# Reworking a Nanobody Against a YtkA-like Protein, One Mutant at a Time

The surface covered here belongs to a YtkA-like protein from Alphaproteobacteria; the sequence shown may be one domain of it. The binder is a nanobody, a single antibody domain that reaches its target mainly through three loops, CDR1 to CDR3. Every structure below is modelled, and every verdict on whether a substitution helps, harms or preserves binding is likewise computed, not measured.

Residues are numbered sequentially along each chain shown, not by an antibody scheme.

Target sequence: MIRCAVWFLIWSSAAFACDVTGQRVNSEVQNAPEVYLSVDEIPLAQPFSLLVSVCSETAVGQMRVDAIMPAHQHGMNYTPKVTALDGRTFRVDDMLFHMPGLWELQVDVDINDQSIFYTSKIALK

Starting binder sequence: EVQLVESGGGLVQTGDSLRLSCAASGSVSSDASMAWFRQAPGKQRELVARVYGDGSTKYADFAKVRFTISRDTAKQTVYLQMSSLRPEDTAVYYCAVTQNIRNYWGQGTQVTVSS

The covered surface combines two kinds of terrain. One is a loop running from the target's Ala17 to Arg24, which offers many backbone groups for hydrogen bonds, plus the charges of Asp19 and Arg24. The other is a set of strands, with Tyr36 to Val39 and Ser120 to Ala123 supplying a largely apolar floor, extended by Ile42 nearby. Glu34 adds a negative charge at the side.

In the starting model, the binder's CDR3 lies over the strands. Its Ile101 packs on the target's Gln23, Leu37, Val39, Ile42 and Ile122, and its backbone pairs with that of Val39. The binder's CDR2 faces the loop and Tyr36, while its framework residues Phe37, Leu47 and Trp105 rest against the target's Thr21 and Val20.

Each mutant below is built from the current lead, the best design so far, and compared with it.

1. The first mutant combines Arg50→Trp + Arg102→Tyr. In CDR2, the binder's Arg50 hydrogen-bonds through its side chain to the backbone of the target's Val20 and Thr21. In CDR3, Arg102 does the same to the backbone of Asp40 and packs on Glu41. Introduced into this binder, the pair is predicted to be a large setback for binding, so the starting design remains the current lead. Neither new side chain settles into a reliable modelled position. Both substitutions remove a positive charge and add an aromatic ring, which may suit these polar contacts poorly, but the pair cannot say which matters more.

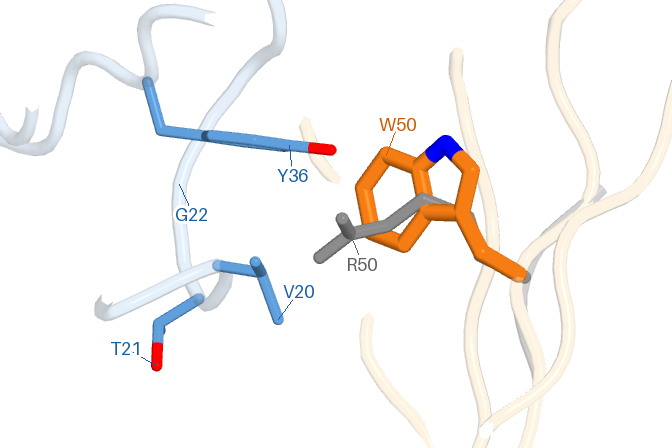
Binder substitution Arg50→Trp near the target's Val20, Thr21, Gly22 and Tyr36, with the old side chain in gray, the new one in orange and target residues in blue. Only one of the repeated predictions is pictured each time, with dashes for its possible hydrogen bonds; only those that persist from model to model count as bonds in the text.

2. Next comes Asn103→Ser, near the end of CDR3, where the binder's Asn103 hydrogen-bonds to the side chain of the target's Ser38. In the modelled complex, this mutant is predicted to bind about as favorably as the current lead, which stays unchanged. Ser103 hydrogen-bonds to the backbone of the target's Thr21 instead. One polar contact replaces another, a plausible reason for the even result.

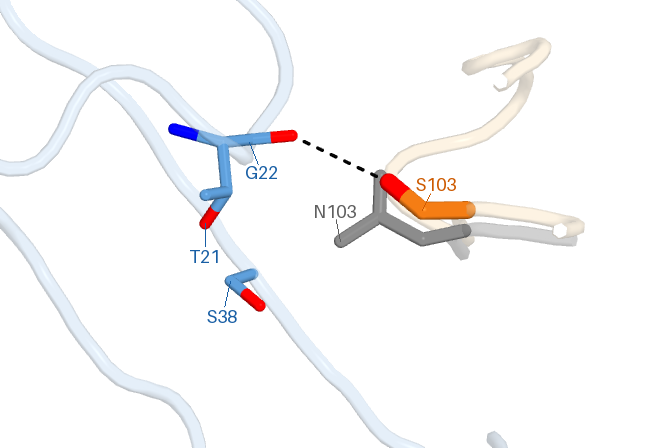
Binder substitution Asn103→Ser beside the target's Thr21, Gly22 and Ser38.

3. Arg50→His returns to CDR2, where the arginine holds the backbone of the target's Val20 and Thr21. Relative to the current lead, this mutant is predicted to bind much worse, and the lead is kept. The model gives no dependable placement for His50. Histidine can still form hydrogen bonds, but it is shorter than arginine and less reliably charged, so it may not replace arginine's reach toward the loop.

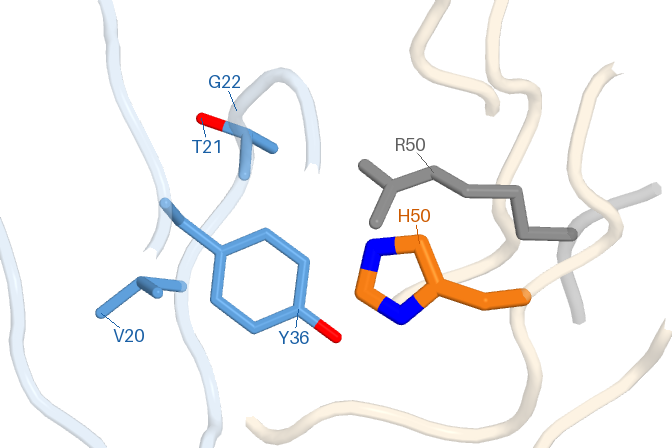
Binder substitution Arg50→His facing the target's Val20, Thr21, Gly22 and Tyr36.

4. Two CDR3 substitutions come together: Asn100→Ser + Asn103→Asp. The binder's Asn100 hydrogen-bonds through its backbone to the target's Gln23 and through its side chain to the backbone of Ala123, on which it also packs. Asn103 hydrogen-bonds to Ser38. Introduced into this binder, the pair is a large predicted setback, and the current lead stands. Neither replacement can be placed with confidence. Serine is shorter than asparagine and aspartate brings a negative charge; either could disturb the fit, and this mutant does not separate them.

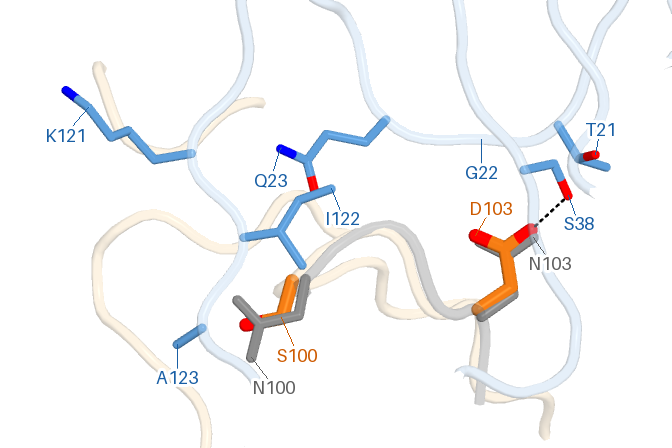
Binder substitutions Asn100→Ser and Asn103→Asp, with the target's Thr21, Gly22, Gln23, Ser38, Lys121, Ile122 and Ala123.

5. Tyr52→Val + Asn103→Tyr changes one residue in CDR2 and one in CDR3. The binder's Tyr52 packs on the target's Arg24 and hydrogen-bonds to Tyr36, while Asn103 hydrogen-bonds to Ser38. In the modelled complex, the double mutant is predicted to bind far less favorably than the current lead, which is retained. The positions of both new side chains are uncertain. Valine gives up a hydrogen bond, and tyrosine is much bulkier than asparagine, but blame cannot be divided between them.

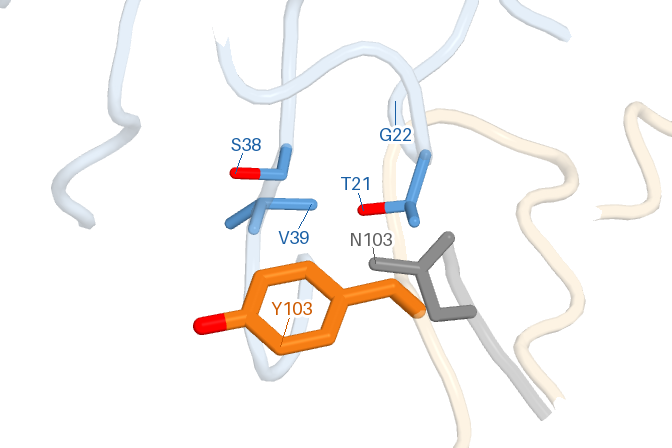
Binder substitution Asn103→Tyr near the target's Thr21, Gly22, Ser38 and Val39.

6. Tyr52→Glu + Arg102→Ile starts from the same tyrosine contacts with the target's Arg24 and Tyr36, and from Arg102's contacts with the backbone of Asp40 and with Glu41. Relative to the current lead, this mutant is predicted to bind better. It becomes the new lead, carrying Glu52 and Ile102 forward. Ile102 now packs on the target's Val39 and Ile42, and Glu52 still packs on Arg24 but no longer bonds to Tyr36. Elsewhere, the binder's Leu47 packs on Asp19, Arg50 packs on Tyr36, and Asp54 forms a salt bridge with Arg24. An apolar side chain beside Val39 and Ile42 is a sensible match, though the predicted gain belongs to the pair.

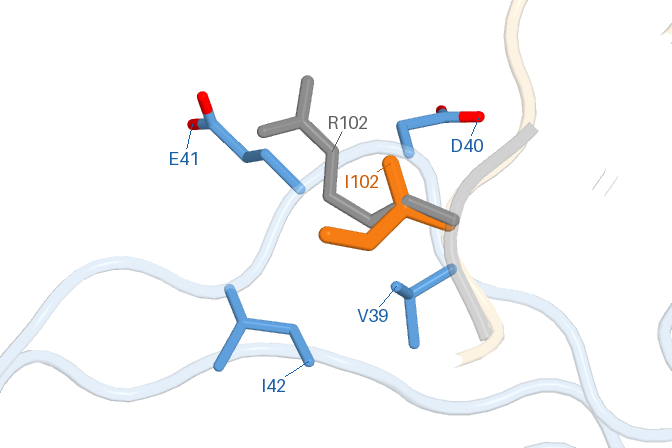
Binder substitution Arg102→Ile at the target's Val39, Asp40, Glu41 and Ile42.

7. Ser56→Thr is a small change in CDR2, where the binder's Ser56 hydrogen-bonds to the target's Arg24. Introduced into this binder, it is predicted to be a roughly neutral change for binding, and the current lead keeps Ser56. Thr56 makes only slight contact with Arg24, while the binder's Thr98 gains a hydrogen bond to the backbone of Gly22. The loss and the gain may offset each other.

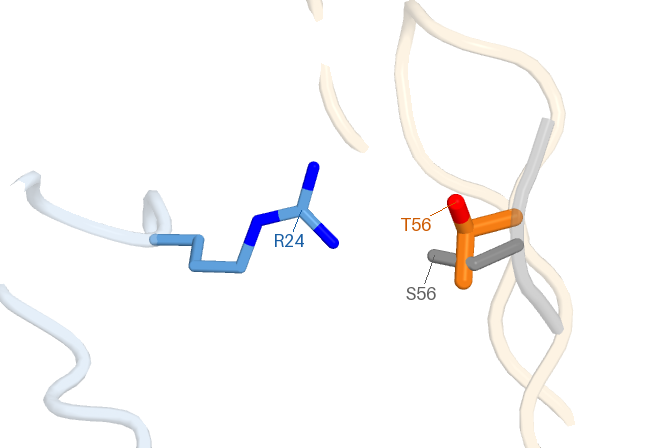
Binder substitution Ser56→Thr beside the target's Arg24.

8. Glu52→Val revisits CDR2, where the binder's Glu52 packs on the target's Arg24. In the modelled complex, this mutant is predicted to bind more favorably than the current lead, and Val52 is carried forward alongside Ile102. The valine packs on the target's Tyr36 instead. Thr98 gains a hydrogen bond to the backbone of Gly22, while Ser56 loses its bond to Arg24. An uncharged, apolar side chain probably sits more comfortably against the tyrosine ring than a glutamate would.

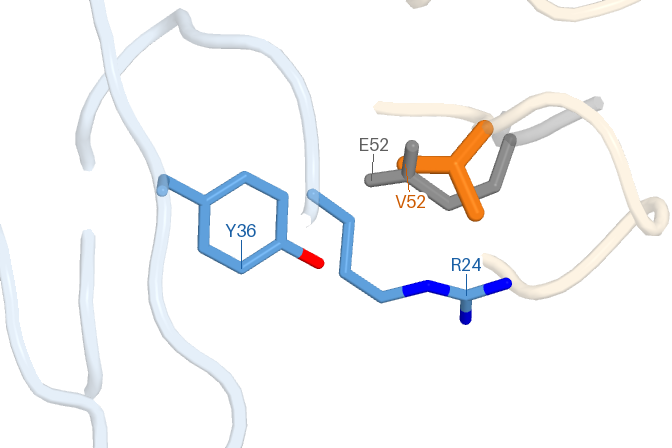
Binder substitution Glu52→Val between the target's Arg24 and Tyr36.

9. Lys58→Arg + Thr98→Ile touches both ends of the target's loop. The binder's Lys58 hydrogen-bonds to the backbone of Ala17, packs on that residue and forms a salt bridge with Asp19. Thr98 hydrogen-bonds to the backbone of Gly22 and packs on Gly22 and Gln23. Relative to the current lead, the double mutant is expected to bind much worse, and neither substitution is kept. Neither new side chain has a trustworthy position. Arginine preserves the positive charge, whereas isoleucine cannot replace threonine's side-chain hydrogen bond; that makes Thr98→Ile a reasonable suspect, but no more than that.

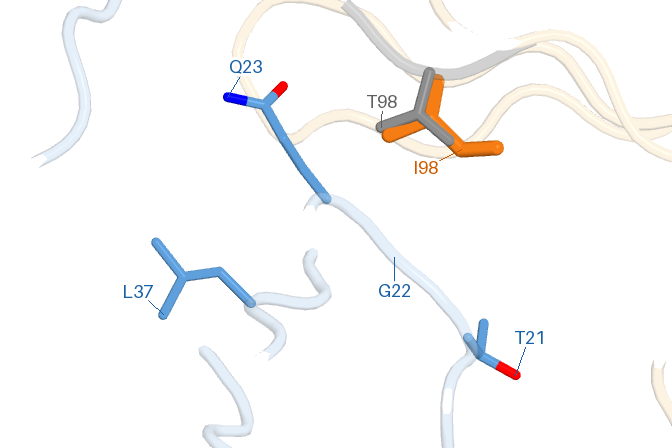
Binder substitution Thr98→Ile near the target's Thr21, Gly22, Gln23 and Leu37.

10. Arg50→Ile tests the CDR2 arginine in its newer surroundings. The binder's Arg50 now hydrogen-bonds to the backbone of the target's Cys18 and Val20, and both bonds to and packs on Tyr36. Introduced into this binder, the substitution is a predicted setback for binding, and Arg50 stays in the lead. Ile50 only grazes Val20, Gly22 and Tyr36. New bonds from the binder's Leu47 backbone to Asp19 and from Lys58 to Glu34 do not appear to compensate. Isoleucine's side chain can neither hydrogen-bond nor carry charge, which fits the loss.

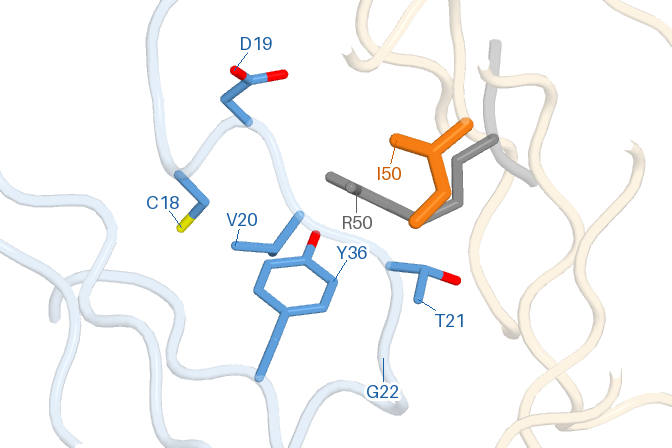
Binder substitution Arg50→Ile at the target's Cys18, Asp19, Val20, Thr21, Gly22 and Tyr36.

11. Asn100→Gly isolates a CDR3 position. The binder's Asn100 hydrogen-bonds through its backbone to the target's Gln23, through its side chain to the backbone of Ala123, and packs on Ile122 and Ala123. In the modelled complex, this mutant is predicted to bind far less favorably than the current lead, which is unchanged. The model does not place Gly100 reliably. Glycine has no side chain to supply the bond or the packing, a likely cause of the drop.

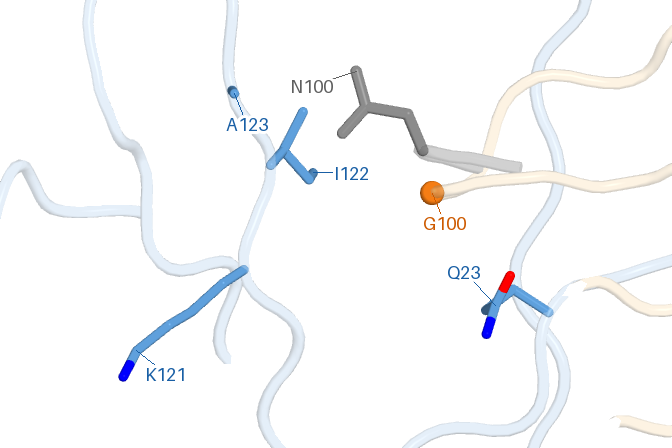
Binder substitution Asn100→Gly opposite the target's Gln23, Lys121, Ile122 and Ala123.

12. Asn100→Gly + Ile102→Leu pairs that glycine with a change at Ile102, which packs on the target's Val39 and Ile42. Relative to the current lead, the double mutant is predicted to bind much worse, so Asn100 and Ile102 remain. Gly100 has only slight contact with Gln23 and Gly22, and Leu102 only brushes Val39, Asp40 and Glu41. The binder's Asn103 and Trp105 gain hydrogen bonds to Asp40, and Ile101 packs on Ser38, but Ser33 loses its bond to the backbone of Gly22 and Arg50 loses Tyr36. The glycine alone is already predicted to be costly, so the leucine's own effect stays unknown.

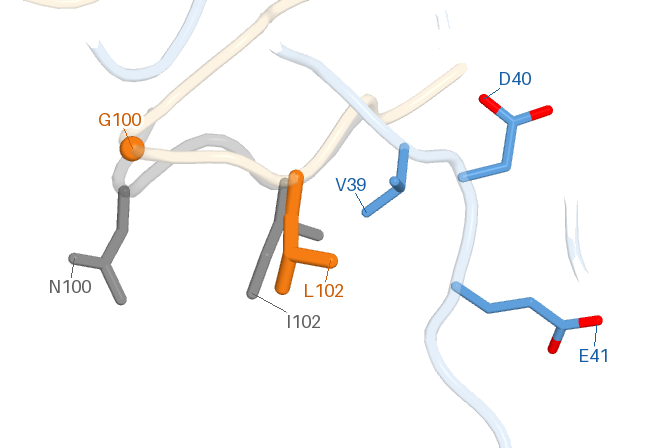
Binder substitutions Asn100→Gly and Ile102→Leu, with the old binder laid onto the new pose near the target's Val39, Asp40 and Glu41.

13. Asp54→Leu removes a charge from CDR2, where the binder's Asp54 forms a salt bridge with the target's Arg24. Introduced into this binder, it is predicted to be a large setback for binding, and the current lead retains Asp54. Leu54 has no confident placement. Leucine cannot pair with a positive charge, so loss of the salt bridge is the simplest explanation.

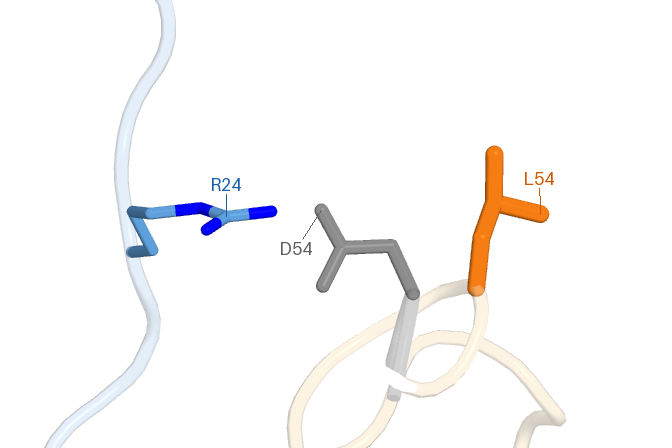
Binder substitution Asp54→Leu facing the target's Arg24.

14. Ser56→Tyr puts a large aromatic side chain where the binder's Ser56 makes only marginal contact with the target's Arg24. In the modelled complex, this mutant is predicted to bind far less favorably than the current lead, which keeps the serine. Tyr56 does find partners, hydrogen-bonding to and packing on Glu34, while Asn100 loses its packing on Ile122. These contacts do not account for so large a drop; the sheer size of tyrosine may be a factor.

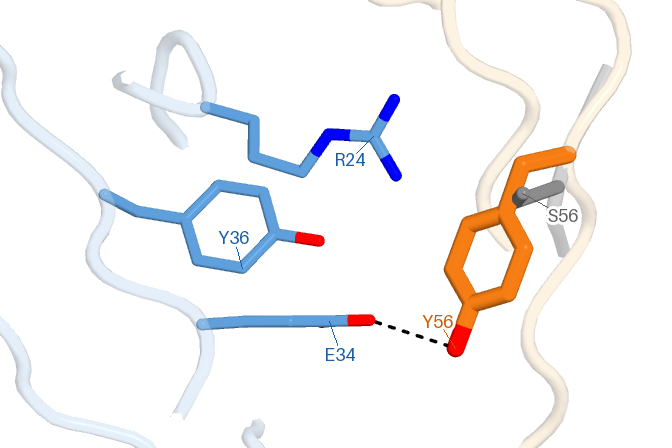
Binder substitution Ser56→Tyr near the target's Arg24, Glu34 and Tyr36.

15. Asn103→Leu revisits the end of CDR3. In the current lead, the binder's Asn103 pairs with the target's Val39, backbone to backbone. Relative to that lead, this mutant is expected to bind better, and Leu103 joins Val52 and Ile102 in the new lead. The backbone pairing survives, and the leucine side chain packs on Ser38. Arg50 gains a salt bridge with Glu34, although Phe37 loses its packing on Val20 and Thr98 its bond to Gly22. Added packing with the backbone link intact may explain the predicted gain.

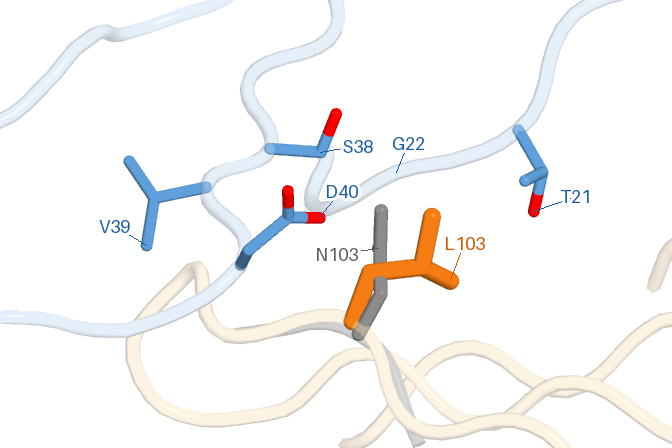
Binder substitution Asn103→Leu by the target's Thr21, Gly22, Ser38, Val39 and Asp40.

16. Ile101→His changes the center of CDR3. The binder's Ile101 packs on the target's Gln23, Leu37, Val39, Ile42 and Ile122, and its backbone bonds to Gln23 and Val39. Introduced into this binder, the substitution is a large predicted setback, and Ile101 is retained. His101 cannot be positioned confidently. A polar ring is probably a poor replacement for isoleucine among so many apolar neighbors.

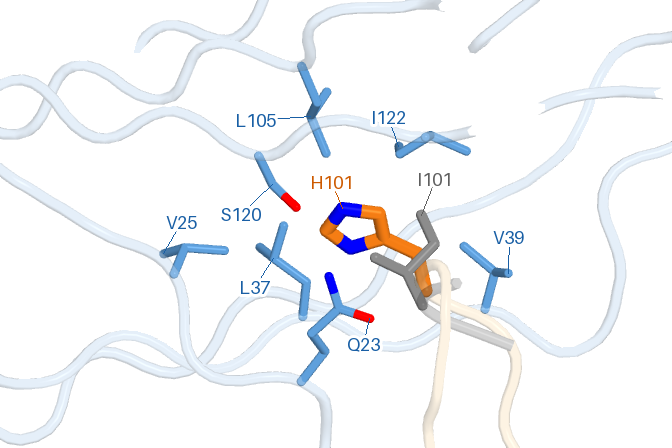
Binder substitution Ile101→His, laid onto the earlier pose among the target's Gln23, Val25, Leu37, Val39, Leu105, Ser120 and Ile122.

17. Asp31→Ile lies in CDR1, where the binder's Asp31 has no steady contact with the target. In the modelled complex, this mutant is predicted to bind more favorably than the current lead, so Ile31 is carried forward with Val52, Ile102 and Leu103. Ile31 makes no steady contact either. Nearby, the binder's Ala32 now packs on Gln23 and Ser33 hydrogen-bonds to Thr21; in CDR3, Asn100 packs on Ala123. Any benefit would have to be indirect, and the contacts do not show how it arises.

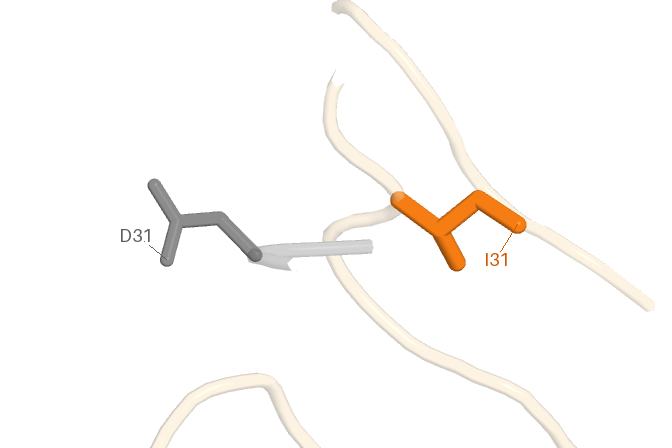
Binder substitution Asp31→Ile in CDR1, with the old binder laid onto the new pose and no target residue close enough to be drawn.

18. Asp54→Glu + Asn100→Asp combines two modest-looking changes. The binder's Asp54 forms its salt bridge with the target's Arg24, and Asn100 holds Gln23, Ile122 and Ala123 as before. Relative to the current lead, the double mutant is predicted to bind much worse, and both original residues stay. Neither new side chain is confidently placed. Glutamate keeps the charge but is longer; aspartate adds a charge where asparagine is neutral. Either may be costly, and the pair leaves the question open.

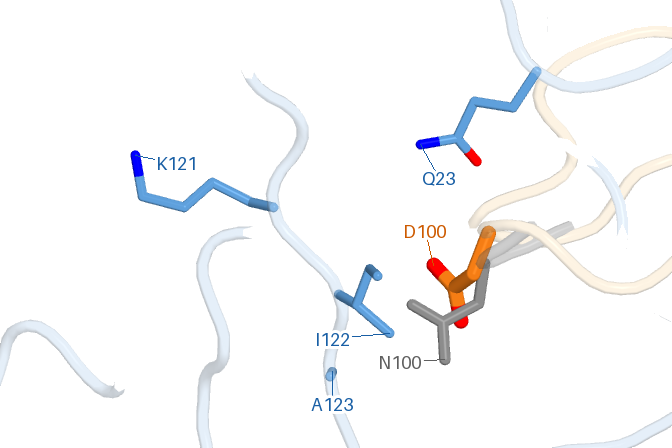
Binder substitution Asn100→Asp, laid onto the earlier pose near the target's Gln23, Lys121, Ile122 and Ala123.

19. Ala35→Ser is a small change at the end of CDR1, where the binder's Ala35 lightly touches the target's Thr21. Introduced into this binder, it is predicted to be a large setback for binding, and Ala35 is kept. Ser35 has no steady contact, and the whole binder shifts. Ser33 loses its bonds to Thr21 and Gly22, and Leu47 moves from Asp19 to Val20. Lys58 gains a salt bridge with Glu34 and Leu103 packs on Thr21, without making up the difference. Serine's added polarity may disturb this position, but that is only a tentative reading.

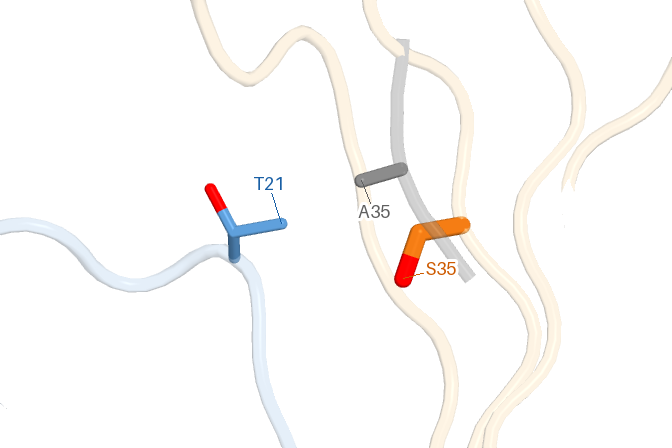
Binder substitution Ala35→Ser beside the target's Thr21.

The best design overall is the lead from mutant 17, carrying Asp31→Ile, Tyr52→Val, Arg102→Ile and Asn103→Leu. It is predicted to bind far better than the starting design.

Final binder sequence: EVQLVESGGGLVQTGDSLRLSCAASGSVSSIASMAWFRQAPGKQRELVARVVGDGSTKYADFAKVRFTISRDTAKQTVYLQMSSLRPEDTAVYYCAVTQNIILYWGQGTQVTVSS

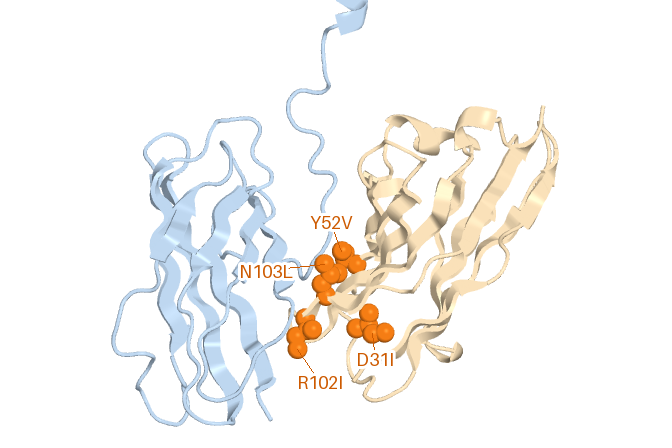
The whole final complex, with the target in pale blue, the binder in pale orange and the side chains that differ from the start as orange spheres.

What does this target want from a binder? The predictions favor an apolar CDR3 ridge over the strands. Ile101 is its center, and histidine there is heavily penalized. Ile102 suits the target's Val39 and Ile42, though it arrived together with another substitution. At position 103, leucine is favored over asparagine and serine merely matches asparagine; tyrosine and aspartate appeared only in poorly ranked pairs.

Beside that ridge, the predictions favor keeping Asn100, whose side chain reaches the backbone of Ala123. Glycine is predicted to fare far worse there on its own, while serine and aspartate were tried only in company.

The loop and its surroundings call for well-placed polar and charged groups. Arg50 serves the loop backbone, Tyr36 and Glu34; isoleucine and histidine are both predicted to do worse alone. Asp54 answers Arg24, and leucine does not appear able to stand in for it; whether glutamate could is unresolved. Lys58 and Thr98 make useful-looking contacts, but were tested only together, so their separate worth is unproven.

Elsewhere, small or apolar residues are preferred. Valine at 52 is favored over glutamate against Tyr36 once Ile102 is present. Position 56 is predicted to tolerate threonine but not tyrosine, and position 35 favors alanine over serine. Isoleucine at 31 is predicted to help, for reasons the contacts leave unclear. The main things to avoid, on these predictions, are polar groups at the center of the ridge, loss of charge at Arg50 or Asp54, and bulk at position 56.